Mutation notes on a minibinder for a Thalassolituus toxin

The target was a type II toxin-antitoxin system RelE/ParE family toxin from Thalassolituus.

Target sequence: MNGFRVSNAAMNDLRGVAACTERTWGGQQRRDYLRRIDETFHFLANNPSLGSHCDYIAADLRKYPCGSHVIYYELDATGIFVVRVLHREMDVSAEIG

Starting binder sequence: MNFEKPELGAVPIVSLEAYIAEKKRQLKSRKKKGKISKKEEKETKAYIKELEELFKEVKDAYQKNRVTPELLAKFKRYIDAILAE

A model of the two together, with the target as the first chain:
């Protein structure tokens, strides 16, 4: 089993996800959605090549959708490194670059 | 190799933070509406403070990559209790 690490930027992204989901749908939906994201991190750690390449944004960057968000990550020695968790409608080059 | 790593994860830490914020909002609403006894208010404030101290401790340990098994066990007890609600 491979692991994952989460960047400080991605952790802040997750705080925004939590707040937005709770505001829109309530506390139970926030808990369920965050659990889904966590499960997806674990899934990607064990299946790191499933995400699509994003080399046009940053070298070795990959992306994988989860609900209304996209998980941006890189491969590293321990598994994956989650770089960002951005809403699918965000301008990725402005957020990562 | 099957890697088992009972560590704090970013998502569980964010989940605790969000839960604390939710509890604070609920307390404020109940006070405004007069739907909480003085005893219940005091107990809720003490619980929120306890959770805030846990959050600070686990976030700091996680950011410094210094999570101990004892801290992880403590965190899991609180998360399990929260999930049992």
């Amino acid at each position: 089993m491979n692991g994952f690490r989460v960047s400080n930027a991605a952790m802040n992204d997750l705080r925004g996800v939590a707040a937005c989901t709770e505001r829109t749908w309530g506390g139970q939906q926030r808990r369920d959605y965050l659990r889904r994201i966590d499960e997806t991190f674990h899934f990607l750690a064990n299946n790191p090549s499933l995400g699509s390449h994003c080399d046009y944004i940053a070298a070795d960057l990959r992306k994988y959708p989860c609900g209304s968000h996209v998980i941006y990550y890189e491969l590293d020695a321990t598994g994956i490194f989650v770089v960002r968790v951005l809403h699918r409608e965000m301008d990725v080059s402005a957020e990562i670059g | 190799m099957n890697f088992e790593k009972p560590e704090l994860g970013a998502v569980p830490i964010v989940s605790l933070e969000a839960y604390i914020a939710e509890k604070k909002r609920q307390l404020k609403s109940r006070k405004k509406k007069g739907k909480i006894s003085k005893k219940e208010e005091k107990e809720t404030k003490a619980y929120i403070k306890e959770l805030e101290e846990l959050f600070k401790e686990v976030k700091d340990a996680y950011q410094k990559n210094r999570v101990t098994p004892e801290l992880l066990a403590k965190f899991k007890r609180y998360i399990d209790a929260i999930l049992a609600e």

Every structure and binding effect described here was predicted by computation, not measured.

With the starting design as the reference, the first candidate combined Phe3Met and Glu17Val. The binder's Phe3, in a loop, had no stable target contact, while Glu17, in its first helix, formed a salt bridge with target Arg15. Provided both mutations were present, the predicted hold on the target loosened. No reliable pose emerged. Valine cannot form that bridge, though either mutation could have been responsible.

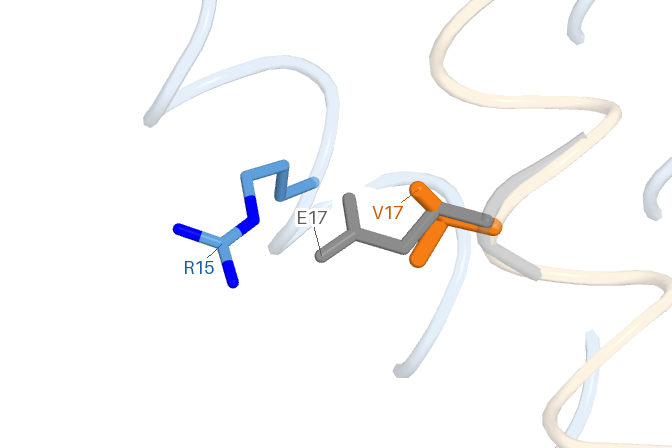
Glu17Val overlaid on the earlier pose near target Arg15, with the old side chain gray, the new one orange and target residues blue. In every panel, a dashed line is a polar contact in that particular model; the text goes by what most predictions agree on, which may be fewer bonds.

Glu17Gln altered the partner of target Arg15 on its own. Relative to the reference, predicted binding deteriorated. The binder could not be placed confidently. Glutamine has about glutamate's size without its charge, which suggested that the charge mattered.

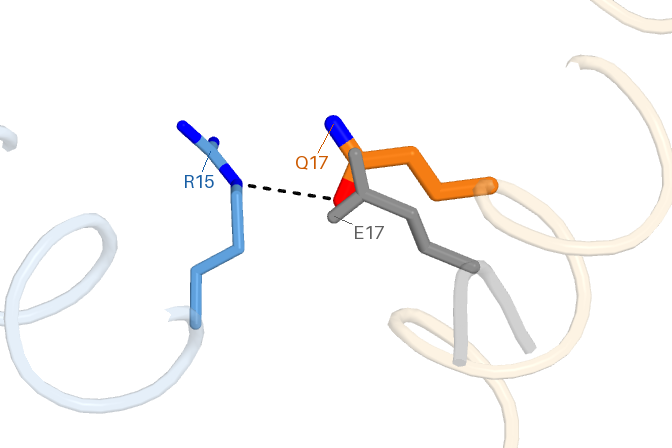
Glu17Gln with target Arg15.

Leu8Glu put an acid at a binder loop position lacking any persistent target contact. Its effect on predicted binding was negative. The pose became uncertain, and the contacts offered no explanation.

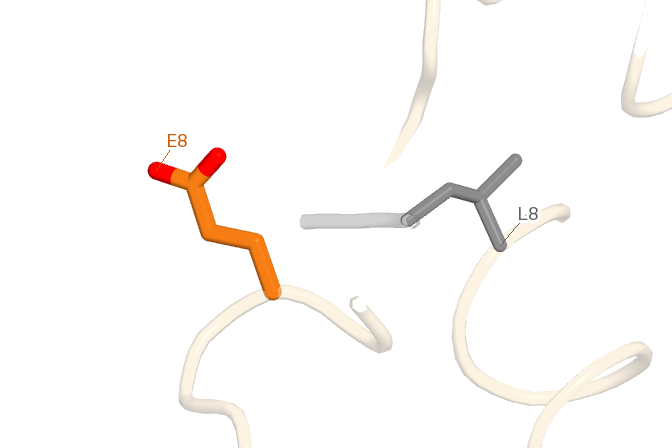
Leu8Glu overlaid on the earlier pose, with no target residue near enough to draw.

Tyr62Leu replaced a residue of the binder's second helix that grazed target Val6 and Met11. Against the reference, the variant was predicted to bind more weakly. It had no dependable pose. The aromatic ring may have supported the edge of the interface or the binder's own fold.

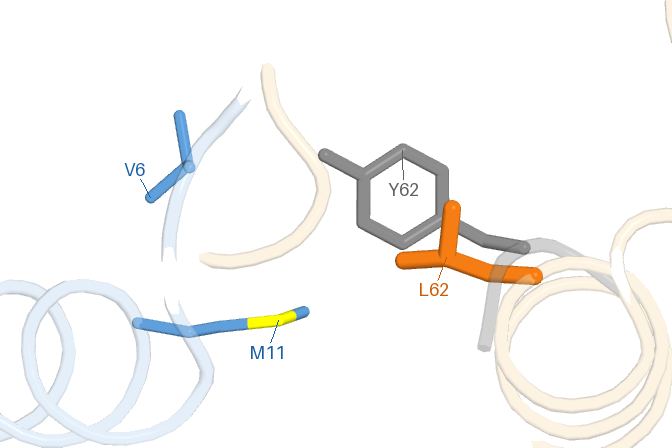
Tyr62Leu overlaid on the earlier pose, with target Val6 and Met11.

Phe3Arg exchanged the binder's loop phenylalanine, which had no regular target partner, for a positive side chain. The variant behaved as a compromised binder in the prediction. Its placement was unresolved, and no lost contact accounted for that.

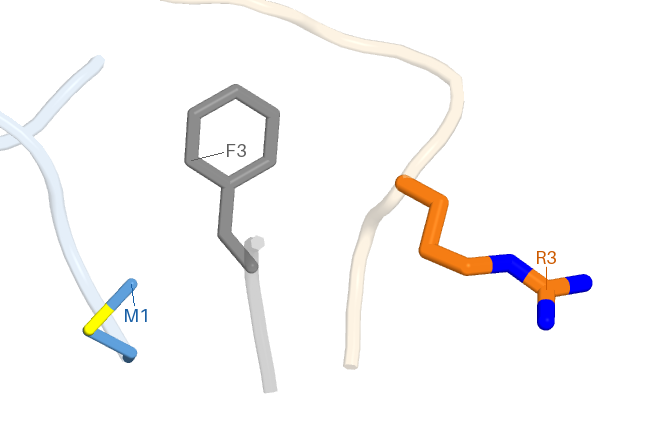
Phe3Arg overlaid on the earlier pose, with target Met1.

Val11Arg came with Glu17Asp. In the binder's first helix, Val11 rested against target Leu34, Asp38 and Phe41, and Glu17 paired with target Arg15. The computed verdict was that the pair weakened binding. No convincing complex formed. Arginine may have crowded the valine's site, or the shorter aspartate may have fallen short of its partner.

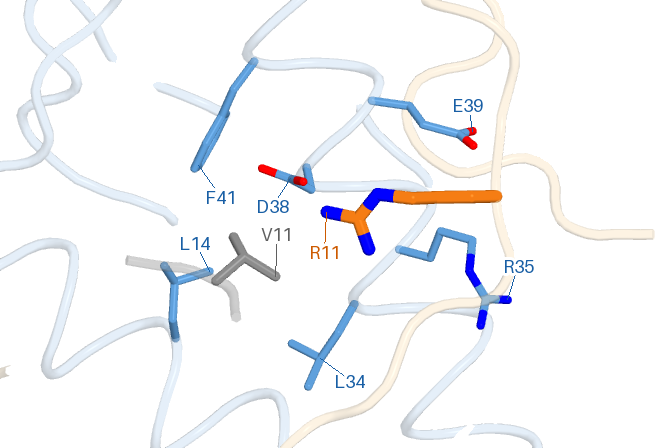
Val11Arg overlaid on the earlier pose, with target residues including Leu34, Asp38 and Phe41.

Val11Glu changed only the binder valine lying against target Leu34, Asp38 and Phe41. With it present, the modelled grip slackened. The pose was again unreliable. An acid beside target Asp38 would probably be repelled, and setbacks with both charges suggested a site suited to a compact nonpolar residue.

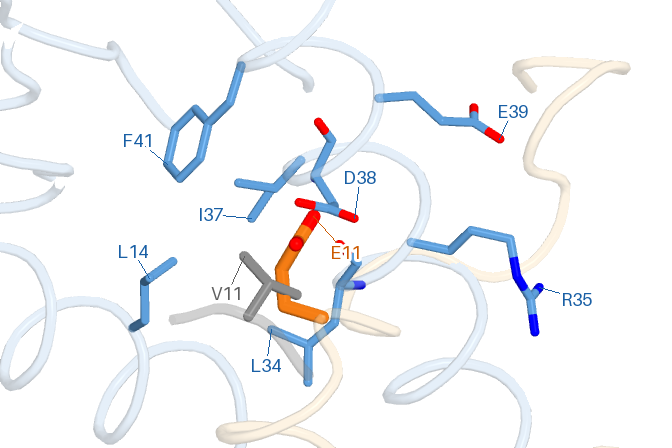
Val11Glu overlaid on the earlier pose, with target residues including Leu34, Asp38 and Phe41.

Asn2Tyr placed an aromatic ring near the binder's N-terminus, where asparagine had no lasting target contact. Predicted binding declined relative to the reference. The model settled on no clear arrangement, for reasons the contacts did not reveal.

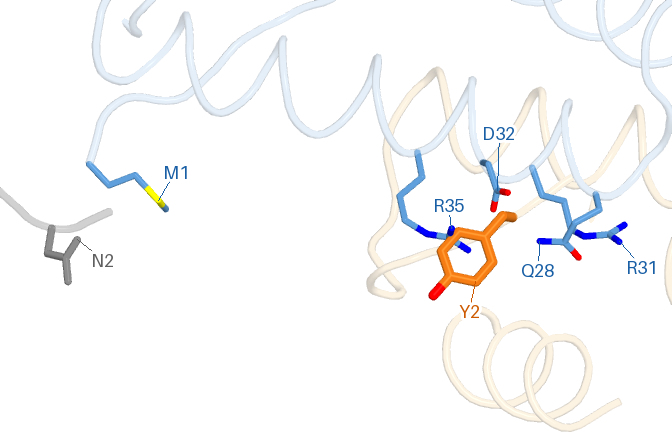
Asn2Tyr overlaid on the earlier pose, with target residues including Met1, Arg31 and Arg35.

Glu4Arg was paired with Val14Met. The binder's Glu4 lay in the loop without a stable partner, whereas Val14, in the first helix, nestled against target Met11, Leu14 and Arg15. The computed effect on binding was negative. No trustworthy pose was found. Methionine may have been too long for the site, but the charge reversal could also have contributed.

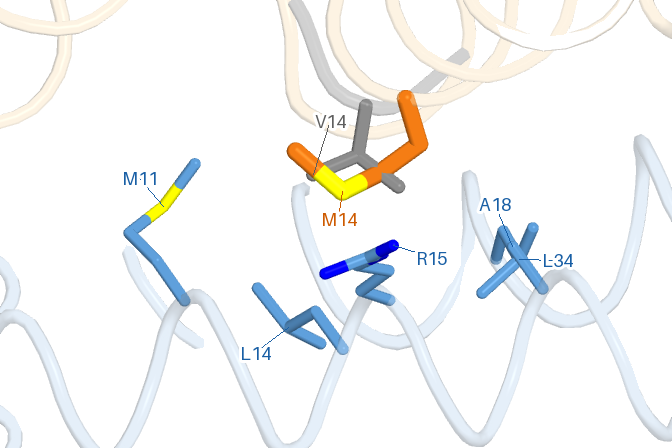
Val14Met with target residues including Met11, Leu14 and Arg15.

Ile13Ala and Ser15Arg both altered the binder's first helix, where Ile13 leaned on target Met11 and Ser15 brushed target Arg30 and Leu34. Of variant and reference, the variant was the weaker predicted binder. Its position was undetermined. Alanine offered less nonpolar surface, and arginine brought positive charge toward an arginine-rich target helix, so either might have hurt.

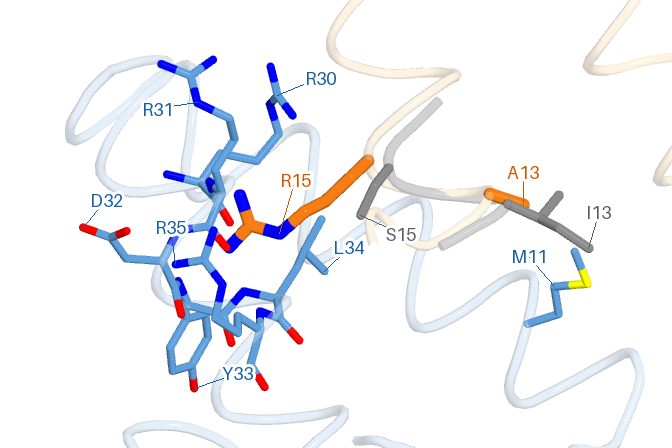
Ser15Arg and Ile13Ala overlaid on the earlier pose, with target residues including Met11, Arg30, Arg31 and Leu34.

Ile13Glu made the binder residue resting on target Met11 acidic. This variant was modelled as a poorer binder. It also lacked a credible pose. Like alanine, glutamate probably covered the methionine less well than isoleucine. The starting design remained the reference.

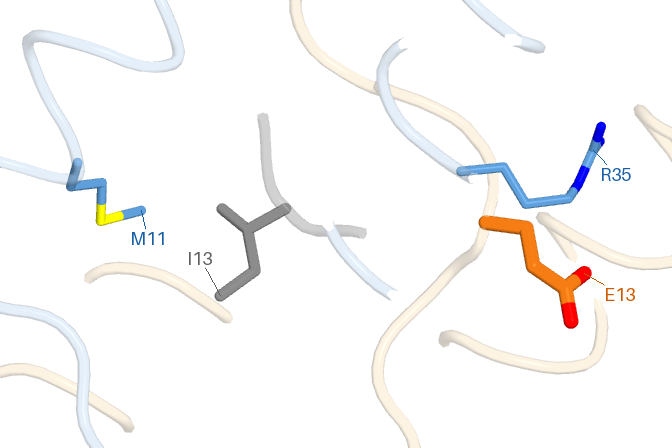
Ile13Glu overlaid on the earlier pose, with target Met11 and Arg35.

Arg25Asn replaced an arginine in the binder's first helix that formed a salt bridge with target Glu22. The prediction was that it strengthened binding, and the candidate became the reference. Asn25 made no steady contact, so the contacts did not explain the gain. Shedding positive charge near a basic target surface may have outweighed losing the bridge.

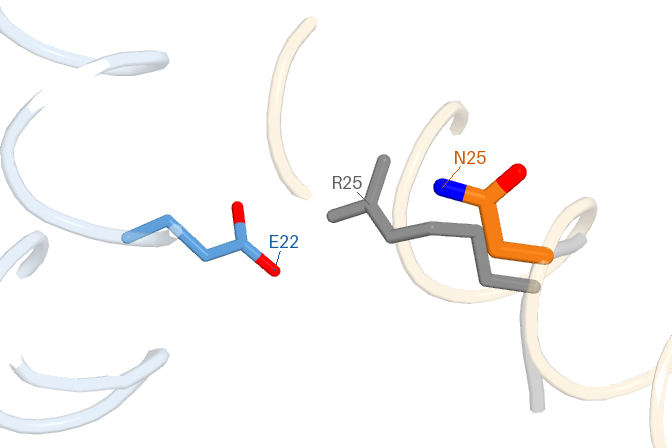
Arg25Asn with target Glu22.

Ser15Ile was combined with Leu83Met. The binder's Ser15 had only skimmed target Arg30 and Leu34, and Leu83, in its third helix, had no consistent contact. With both mutations present, the predicted hold tightened, and both were carried forward. Ile15 packed against target Arg31 and Leu34, and Met83 against target Arg31 and Arg35. The binder's Glu22 also no longer sat close to the like-charged target Glu22. Nonpolar cover for the leucine and the arginines' hydrocarbon stems probably helped, though neither mutation was tested alone.

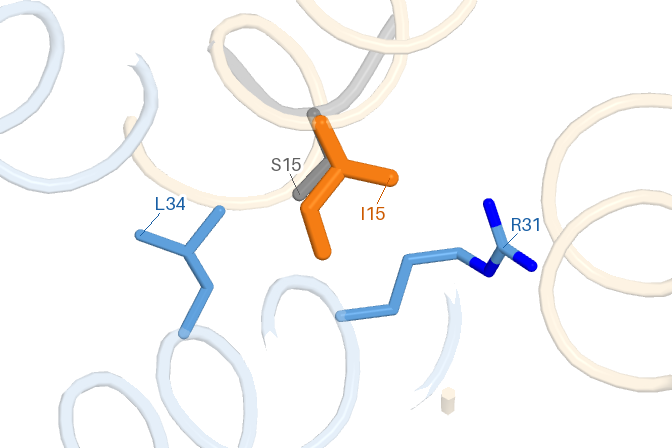
Ser15Ile with target Arg31 and Leu34.

Met1Phe accompanied Val14Ala. The binder's Met1 had no steady partner, while Val14 contacted target Met11, Leu14 and Arg15. Relative to the reference, predicted binding deteriorated sharply. Phe1 found no partner either, and Ala14 retained only target Leu14. The lost packing was the likelier cause. Together with the methionine candidate, this hinted that valine's size suited the site, although both tests included another mutation.

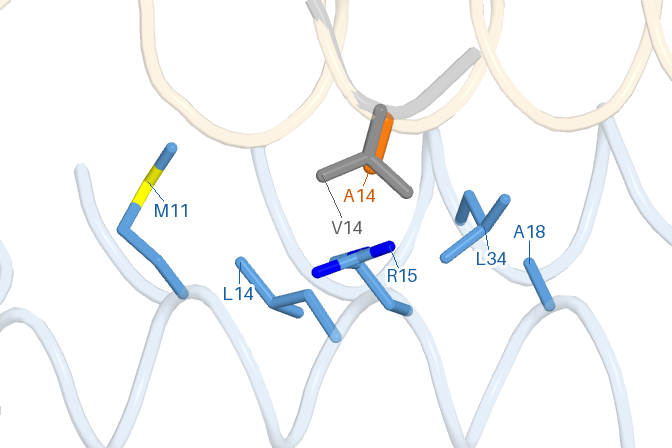
Val14Ala with target residues including Met11, Leu14 and Arg15.

Ile15Thr and Glu17Lys changed the binder residues that, respectively, lay against target Arg31 and Leu34 and paired with target Arg15. Their effect on predicted binding was strongly negative. No confident placement survived. Threonine reduced the nonpolar surface and lysine turned an attraction into a likely repulsion, but their shares could not be separated.

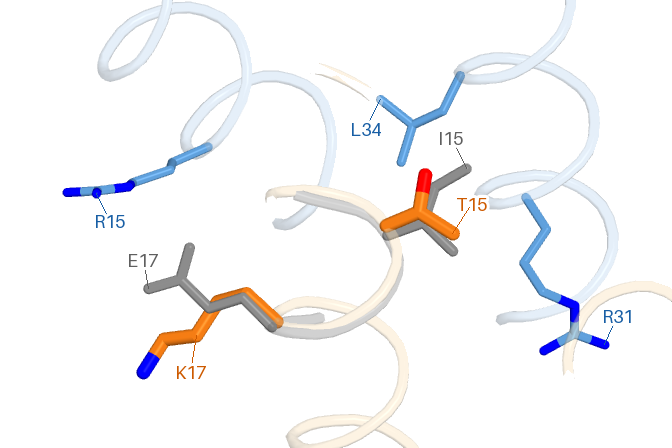
Ile15Thr and Glu17Lys with target Arg15, Arg31 and Leu34.

Leu8Glu was tried again, now alongside Arg25Asn, Ser15Ile and Leu83Met. The binder's Leu8 still had no stable target contact. Against the reference, the variant was predicted to bind more tightly, and it took over as the reference. Glu8 lay against target Phe4. The binder's Asn2 gained a backbone hydrogen bond to target His42 and its Glu7 packed on target Arg5, although the two Glu22 residues drew close again. The loop seemed to have settled along the target's strand. Since this mutation had earlier lowered predicted binding, its benefit probably depended on the changes made since.

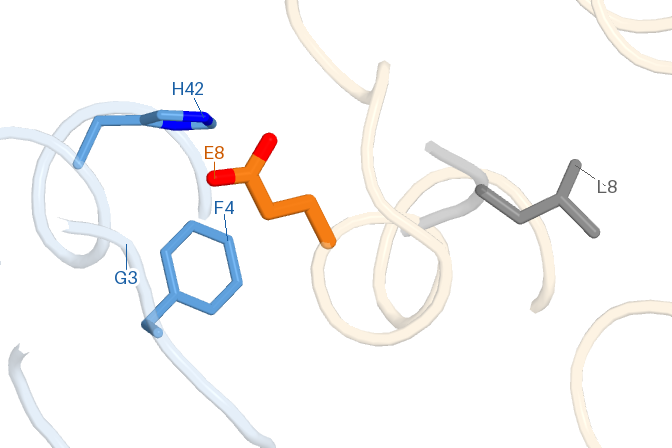
Leu8Glu, with the old binder overlaid on the new pose, and target Gly3, Phe4 and His42.

Glu8Arg came with Ile82Met. The binder's Glu8 rested on target Phe4, and Ile82, in the third helix, lightly touched target Arg31. The variant behaved as a weaker binder in the model and was set aside. Arg8 still packed on target Phe4, Met82 made a backbone hydrogen bond to target Arg31, and the binder's Val14 reached target Leu34. These contacts did not explain the decline. Positive charge near target Arg5 was one possible cause.

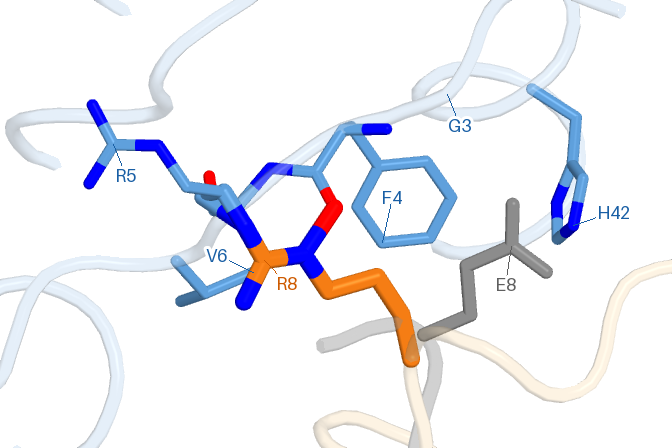
Glu8Arg with target residues including Phe4, Arg5 and His42.

Glu4Asp and Glu7Asn shortened side chains in the binder's loop, where Glu4 had no steady partner and Glu7 lay against target Arg5. The pair was expected to strengthen binding, and both were kept. Asp4 remained without a partner, while Asn7 retained the Arg5 contact and hydrogen-bonded to the backbone of target Phe4. The binder's Ile82 gained a backbone hydrogen bond to target Arg31, and its Val14 traded target Met11 for Leu34. The asparagine's amide may have anchored the loop, though its contribution was not isolated.

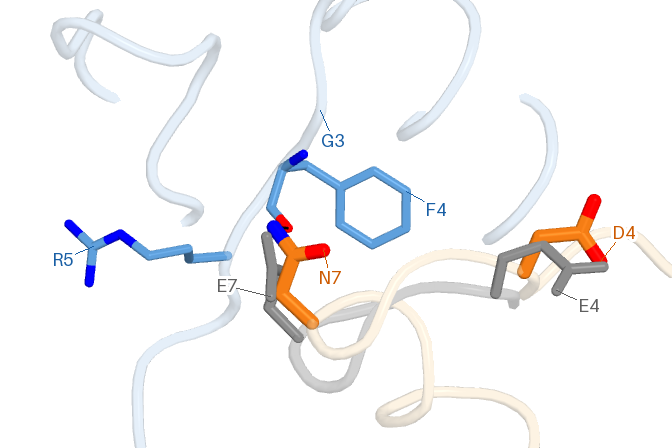
Glu7Asn and Glu4Asp with target Gly3, Phe4 and Arg5.

That candidate was the best overall, carrying Glu4Asp, Glu7Asn, Leu8Glu, Ser15Ile, Arg25Asn and Leu83Met. It had a confidently modelled interface and far better predicted binding than the start.

Final binder sequence: MNFDKPNEGAVPIVILEAYIAEKKNQLKSRKKKGKISKKEEKETKAYIKELEELFKEVKDAYQKNRVTPELLAKFKRYIDAIMAE

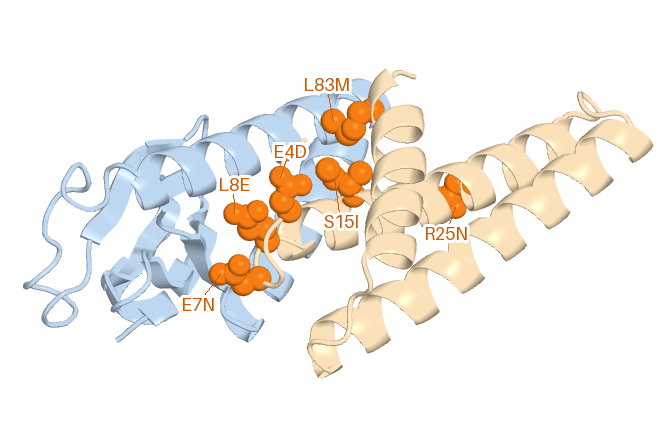
The final complex, with the target pale blue, the binder pale orange and side chains differing from the start as orange spheres.

The predictions favored a nonpolar face on the binder's first helix: Ala10 against target Val6 and Met11, Val11 against target Leu34, Asp38 and Phe41, Val14 against target Leu14, Arg15 and Leu34, and Ile15 against target Leu34. Around it they favored acids facing the target's arginines, with Glu17 bridging to target Arg15 and the binder's Glu22 to target Arg30 and Arg31. At the C-terminal end, Met83 lay along target Arg31 and Arg35. In the loop, the preferred design had Asn7 bonding to the backbone of target Phe4, Asn2 meeting target His42, and Glu8, which helped only in the later background, resting on target Phe4.

The predictions argued against charge at binder position 11, losing the acid at 17, and replacing Ile13 or Tyr62 with the residues tried. With less certainty, they disfavored resizing Val14 or putting a polar residue at 15. Every candidate that introduced arginine or lysine had weaker predicted binding, although most carried another mutation as well.